Mutating a minibinder against a Cytobacillus gottheilii thioesterase

The target is a PaaI family thioesterase from Cytobacillus gottheilii.

Target sequence: MMEPYIQLNANKKIPVPPIAKLIGFFPTEIKSGETTFELETKEVHFNPMGTVHGGVLSDLADAAMGLAYSTLLKENETFTTIELKINFLKPIWLTTLKAHAKVIKKGKTIGYIDCSIYDGDGAIVAMASSTCMTLTGENAKNRKLENNT

Starting minibinder: GVTLRIEKLRDANGNVYYRARIVDDDADDGTVEIEEVFSEDQLAAIILRALEALARLRRRRRR

Predicted starting complex, target first:
Amino acid sequence: MMEPYIQLNANKKIPVPPIAKLIGFFPTEIKSGETTFELETKEVHFNPMGTVHGGVLSDLADAAMGLAYSTLLKENETFTTIELKINFLKPIWLTTLKAHAKVIKKGKTIGYIDCSIYDGDGAIVAMASSTCMTLTGENAKNRKLENNT
Amino acid sequence: GVTLRIEKLRDANGNVYYRARIVDDDADDGTVEIEEVFSEDQLAAIILRALEALARLRRRRRR
């Protein structure tokens, strides 16, 4: 028997976020407090020096950490990132990147998330962390109404 | 727990599509509970459904 799931009250008009489609990363695994994202690098991602731009790595890490934090939110919660730090540890050319994000702590208001990015050979090329603030109110997801659907 | 796994695939014409599977991490037989195939435009919706499903399971397990 399939698990019941929460029906969205809003339209499903939100496609792949434009930045994810533009850069080309997508999640490969999503579980409670953890996500894995993948990006196949291409020359469009390169800075003028011919390696992957740090901004691309920052966006990849931010997406992975944000989604990981989202898996722990309650229905009436959302979040905003208040700090993102990233260390670039190895130059990157053409490869497949994997970003592994894990929520280290989710407190009542403040959360802390780590992310490690690996190249196609399994070497760590970047490490990131993020501090998130949990928000309630107008940005909360729609409540599920009782009864059929 | 439960893990959503997503694969990026290409058909014979090079069109991109995605396959999502929900896997019960506690089942020794590796049972796949749901398998869906979707277009690139639907990826965000699948992620939102996964987040809602995880929130639901988390409520059940916190009792």

All structures and binding effects here are predicted rather than measured, and they may be mistaken.

Trial 1. E40Y/A55R changes two positions in the binder's helix, where Glu40 only grazes target Lys21 and Ala55 has no lasting contact. The pair comes out ahead of the starting sequence in the prediction and becomes the working design. Tyr40 lies against target Val16, Ala20, Lys21 and Phe26 and hydrogen-bonds to the backbone of Phe25, while Arg55 reaches target Glu75. The binder shifts, and its Leu48 leaves target Leu8. A ring with a polar tip plausibly suits this largely nonpolar patch better than a carboxylate, though either mutation could account for the gain.

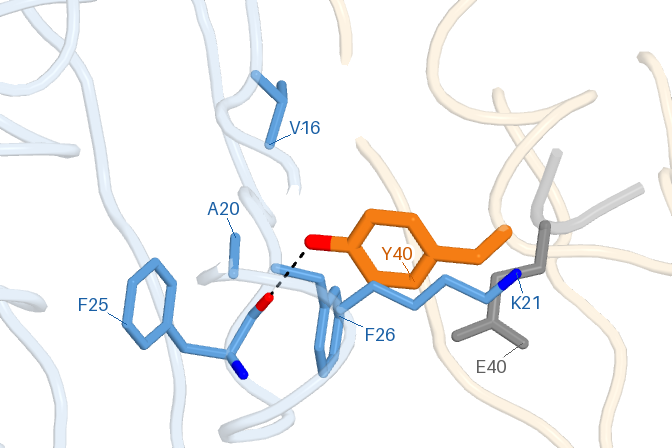
E40Y beside target Val16, Ala20, Lys21, Phe25 and Phe26, with the old side chain in gray, the new one in orange and the target's residues in blue. Each close-up shows one of several predicted models, with close polar atoms joined by dashes; some don't hold up in repeat predictions, and the text doesn't count them.

Trial 2. L54I alters a helix residue that rests on target Thr71. The variant scores about level with the working design and is not kept. Ile54 holds on to Thr71 and adds target Ile30, Lys31 and Ser32, and binder Arg55 gains a hydrogen bond to the backbone of target Ser70. However, binder Leu51 loses Ser70, and binder Arg58 loses its bonds to the backbone of target Thr71 and Leu73. The gains and losses may simply cancel.

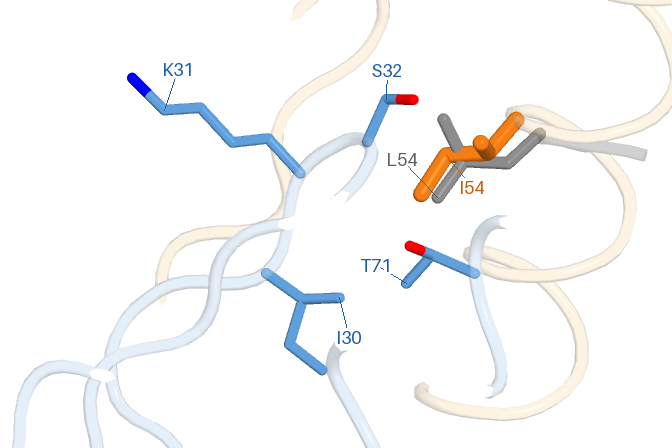
L54I with target Ile30, Lys31, Ser32 and Thr71.

Trial 3. Y18I/I47A replaces Tyr18, which leans on target Phe26 from the binder's second strand, and Ile47, which meets target Pro27, Ile30 and Leu67 from the helix. This design falls far behind in the prediction and is dropped. The binder no longer has a reliable modelled placement, so there are no new contacts to read. Both mutations shrink side chains that cover nonpolar target surface, a likely cause, but their shares cannot be separated here.

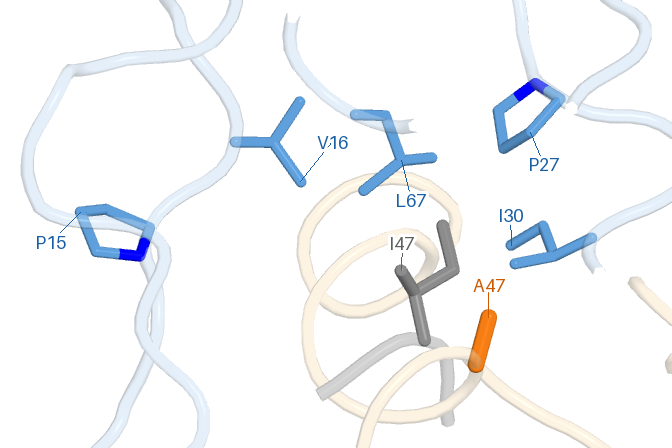
I47A with target Pro15, Val16, Pro27, Ile30 and Leu67.

Trial 4. In E33L/A45S, third-strand Glu33 has no regular partner on the target, and helix residue Ala45 just brushes target Ile14. The result scores above the working design and takes its place. Ser45 hydrogen-bonds to the backbone of Ile14, while Leu33 makes no steady contact. As the binder shifts, its Lys8 forms a salt bridge with target Glu40, its Tyr40 bonds to the backbone of target Ala20, and its Leu43 meets target Phe26. Binder Ile6 loses its packing against target Thr28. A small hydroxyl suits exposed loop backbone, but the benefit could also come from Leu33 or the overall repositioning.

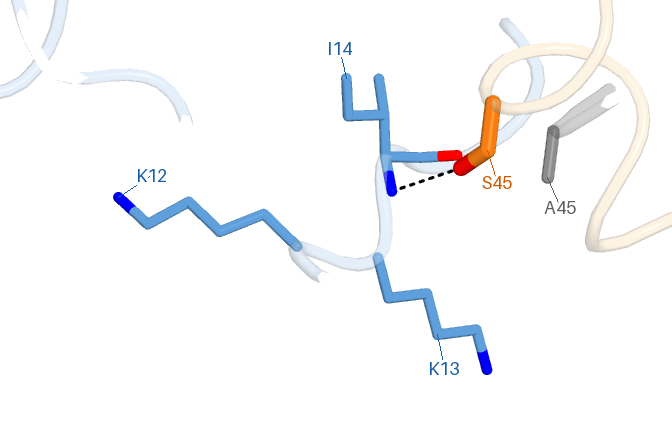
A45S with target Lys12, Lys13 and Ile14.

Trial 5. L51T/L54A acts on two leucines of the binder's helix. Leu51 sits against target Leu67, Ser70 and Thr71, and Leu54 against Thr71. The prediction puts the pair behind the working design, which stands. Neither new residue holds a contact, and the binder moves. Its Ala44 and Leu48 come off target Ile14, and its Arg58 loses the bond to the backbone of Thr71. The shorter side chains probably cannot span the gap between the two helices.

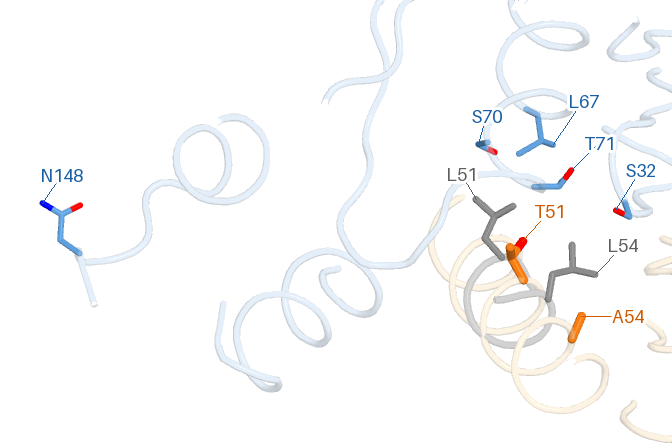
L51T/L54A with target Ser32, Leu67, Ser70, Thr71 and Asn148.

Trial 6. R62A removes a charge near the end of the binder's helix, where Arg62 has no sustained contact with the target. The predicted result is essentially unchanged, and the working design keeps its arginine. Ala62 finds no partner either, which suggests that this position lies outside the interface.

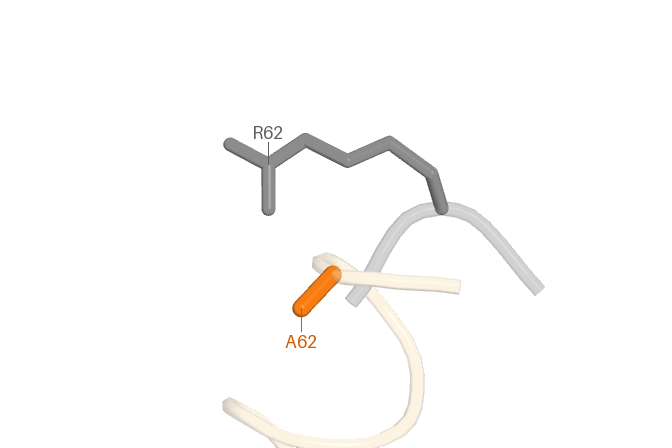
R62A, with the old binder laid onto the new pose and no target residue near enough to draw.

Trial 7. I34V/S39I changes Ile34 in the binder's third strand and Ser39 in the loop before its helix, neither of which touches the target consistently. Together the mutations come out ahead in the prediction, and both are carried forward. Val34 now nestles against target Ile6 and Leu8, while Ile39 has no steady contact. Binder Arg49 also bonds to the backbone of target Leu8 and lies along Asn9. The smaller valine may let the target's N-terminal loop settle closer, although an indirect effect of Ile39 cannot be excluded.

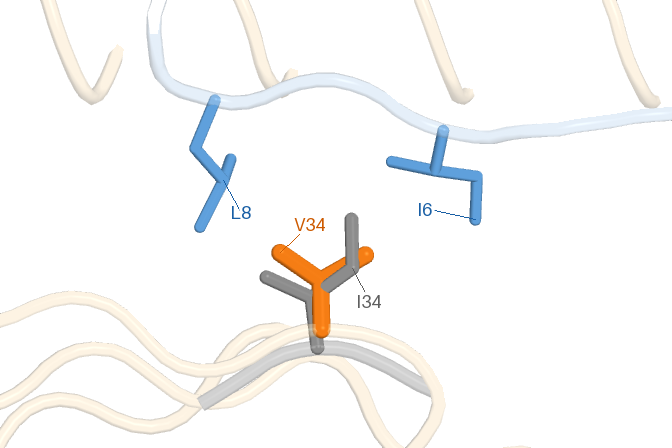
I34V with target Ile6 and Leu8.

Trial 8. I6F enlarges a residue in the binder's first strand. Binder Ile6 rests on target Phe26 and Pro27 and shares a backbone hydrogen bond with Thr28. The variant scores far below the working design and is discarded. Phe6 keeps the backbone bond and touches target Pro27, Thr28 and Ile30, but no longer Phe26. Binder Tyr40 also loses its packing on target Ala20, and binder Arg49 its bond to target Leu8. The ring appears to fit poorly where the compact, branched isoleucine sits, disturbing contacts well beyond its own.

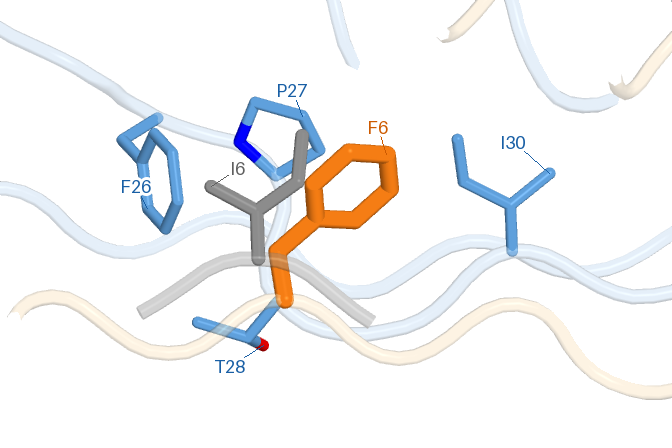
I6F with target Phe26, Pro27, Thr28 and Ile30.

Trial 9. R49H replaces the helix arginine that lies against target Leu8 and Asn9 and bonds to the backbone of Leu8. Histidine comes out ahead in the prediction and joins the working design. It touches the same two residues but bonds to the backbone of Asn9. Binder Ser45 also bonds to that backbone, binder Leu4 gains target Leu8, and binder Val34 gains target Gln7. A shorter, less flexible side chain that can still hydrogen-bond may hold this loop more snugly.

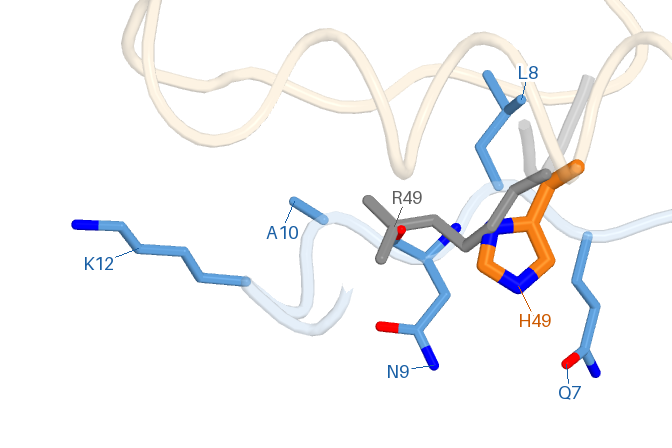
R49H with target Gln7, Leu8, Asn9, Ala10 and Lys12.

Trial 10. V37L/I46W pairs a change at third-strand Val37, which skims target Ala10, with one at helix residue Ile46, which sits against target Leu8 and Ala10. It scores well below the working design, a large drop, and is set aside. Leu37 only grazes target Tyr5, and Trp46 has no lasting contact. The binder shifts, and its Tyr40 gains a bond to the backbone of target Lys21. Meanwhile binder Leu4 and Ile22 lose target Leu8, and binder Val34 loses target Ile6. Tryptophan may be crowding the loop out of place, though Leu37 could contribute.

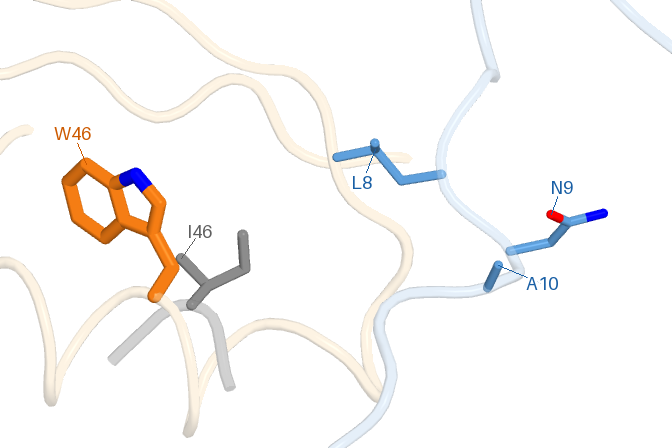
I46W with target Leu8, Asn9 and Ala10.

Trial 11. L43A trims a helix leucine that covers target Phe26 and Pro27. In the prediction it lands far behind, so Leu43 stays. Ala43 still touches Phe26 but not Pro27. Binder Ser45 picks up the backbone of target Ile14, and binder Ile47 picks up target Ile30, but binder Leu4, Val34 and Glu36 lose target Leu8, Gln7 and Ala10, respectively. Leucine's bulk probably fills a central nonpolar space and helps keep the surrounding contacts aligned.

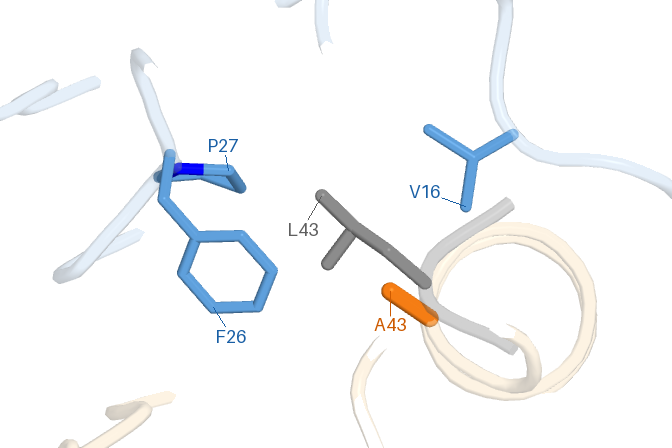
L43A with target Val16, Phe26 and Pro27.

Trial 12. Y18L changes only the second-strand tyrosine that leans on target Phe26. The design scores far below the working one and is not retained. Leu18 has no steady contact. Binder Ile6 loses target Pro27, binder Val34 loses target Gln7, and the salt bridge from binder Lys8 to target Glu40 disappears. New contacts from binder Ile22 and Phe38 to the target's N-terminal loop do not compensate. Phe26 seems to need the reach and flat face of a ring, which would also fit the result with isoleucine in trial 3.

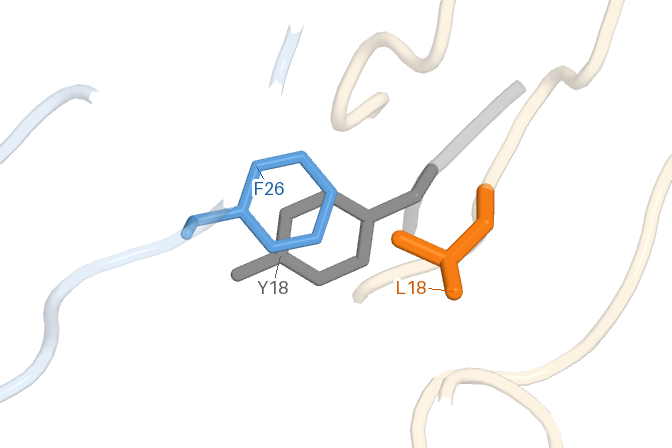
Y18L with target Phe26.

Trial 13. L54I returns, now in a binder that has acquired the mutations of trials 4, 7 and 9. Binder Leu54 again rests on target Thr71. This time the mutation comes out ahead in the prediction and is adopted. Ile54 trades Thr71 for target Ile30, Lys31 and Ser32. Binder Arg55 bonds to the backbone of target Ser70, and binder Gln42 and Ser45 meet target Asn11, while binder Val34 leaves target Gln7. The losses at binder Leu51 and Arg58 seen in trial 2 do not recur, which may explain why the same mutation fares differently.

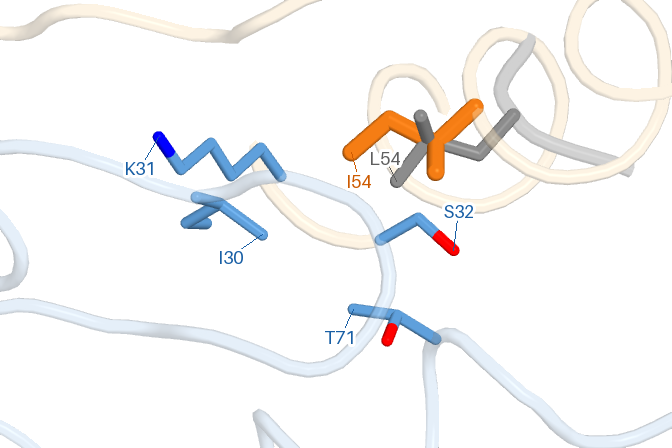
L54I with target Ile30, Lys31, Ser32 and Thr71.

Trial 14. Q42E puts a charge on a helix residue that touches target Ala10 and Asn11 and hydrogen-bonds to the backbone of Ala10. It scores below the working design, which keeps Gln42. Glu42 merely brushes target Lys13. Binder Ile22, Glu36 and Asp41 lose target Leu8, Ala10 and Lys12, respectively, although binder Arg59 gains a salt bridge to target Glu75. Glutamine's amide can donate a hydrogen bond to a backbone carbonyl and a carboxylate cannot, which is a likely reason for the drop.

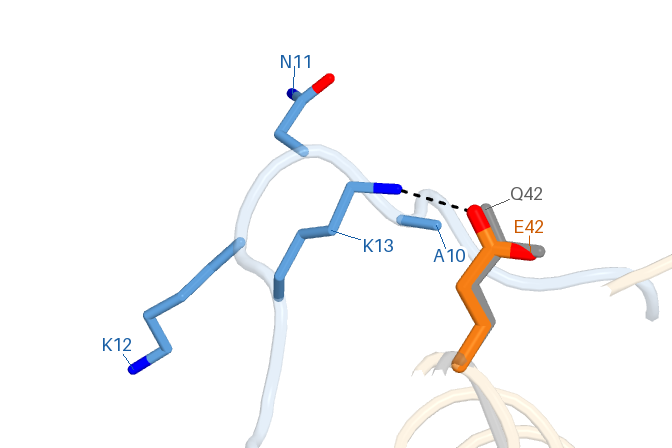
Q42E with target Ala10, Asn11, Lys12 and Lys13.

Trial 15. R5T swaps out the first-strand arginine that forms a salt bridge with target Glu29. The variant comes out behind in the prediction and is left out. Thr5 makes only glancing contact with target Thr28 and Glu29. Binder Gln42 and Ser45 lose their packing on target Asn11, and binder Ile54 loses target Ile30. Binder Leu33 gains target Met2, and binder Arg55 and Arg59 gain target Glu75. Threonine is generally comfortable in a strand, but it probably lacks the length and charge that Glu29 calls for.

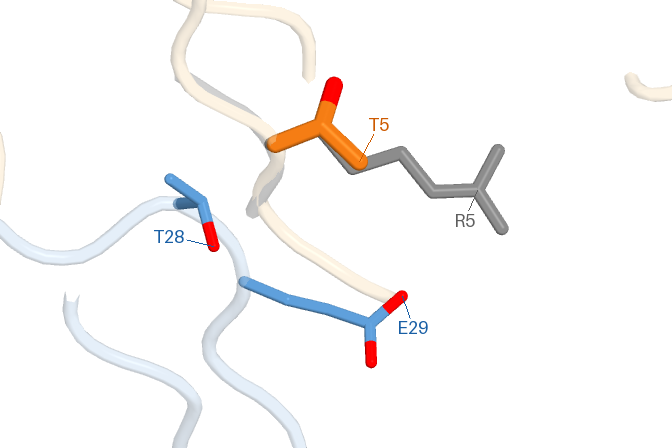
R5T with target Thr28 and Glu29.

Trial 16. V2I/R61K makes a conservative change near each end of the binder. Val2 lightly touches target Ile30 and Lys31, and Arg61 has no regular contact. The prediction places the pair about even with the working design, and neither is kept. Ile2 and Lys61 behave much like the residues they replace. Binder Arg58 gains target Leu72 and Leu73 but loses Ser32, and binder Arg59 pairs with target Glu75. Binder Ile54 loses target Ile30, and binder Arg55 its packing on Leu73. These look like offsetting rearrangements, mostly at the rim.

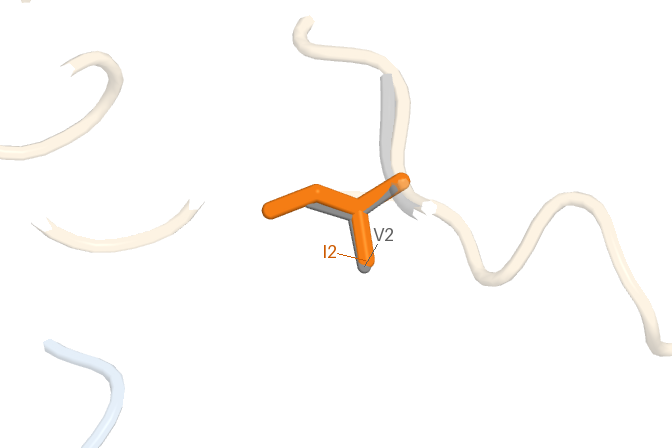
V2I, with no target residue close enough to be drawn.

The best design is the one from trial 13, carrying E33L/I34V/S39I/E40Y/A45S/R49H/L54I/A55R. It scores far above the starting sequence, and its interface is predicted with confidence.

Final minibinder: GVTLRIEKLRDANGNVYYRARIVDDDADDGTVLVEEVFIYDQLASIILHALEAIRRLRRRRRR

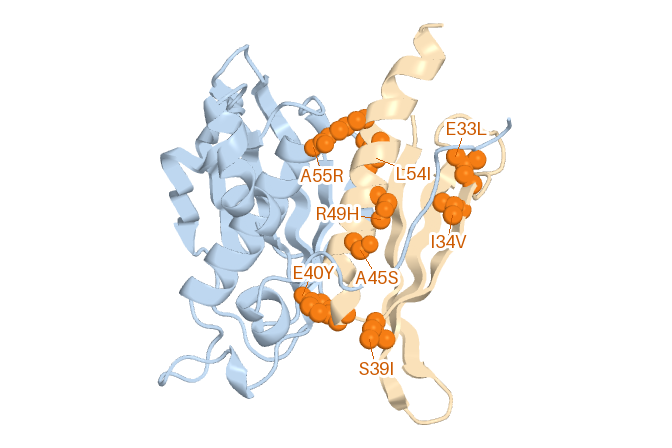
The whole final complex, with the target in pale blue, the binder in pale orange and the side chains that differ from the start as orange spheres.

The predictions favor a binder that pairs its first strand with the target's, through backbone bonds from binder Leu4 to target Ile30 and from binder Ile6 to target Thr28. A long, positive side chain at binder position 5 suits target Glu29. Target Phe26 and Pro27 want close nonpolar cover, from a branched Ile6, an aromatic Tyr18 and a full-sized Leu43 on the binder. Binder Tyr40 extends that cover toward target Val16 and Ala20. Binder Ile47 and Leu51 meet the target's helix around Leu67, and Ile54 reaches target Ile30 to Ser32. Tyr40, Ile47 and Leu51 are supported only by paired mutations, and the benefit of Ile54 depends on the rest of the binder.

Along the target's N-terminal loop, the predictions favor modest nonpolar side chains at binder positions 34 and 46, with hydrogen-bonding residues such as Gln42, Ser45 and His49 facing Asn9 to Asn11. Of these, only positions 42 and 49 are tested alone. The changes to avoid are phenylalanine at binder position 6, an aliphatic residue at 18, a negative charge at 42, loss of the arginine at 5 and shrinking Leu43. Trimming the helix at 47, 51 and 54 or placing tryptophan at 46 also looks unfavorable. The mutations tried at binder positions 2, 61 and 62 make little predicted difference.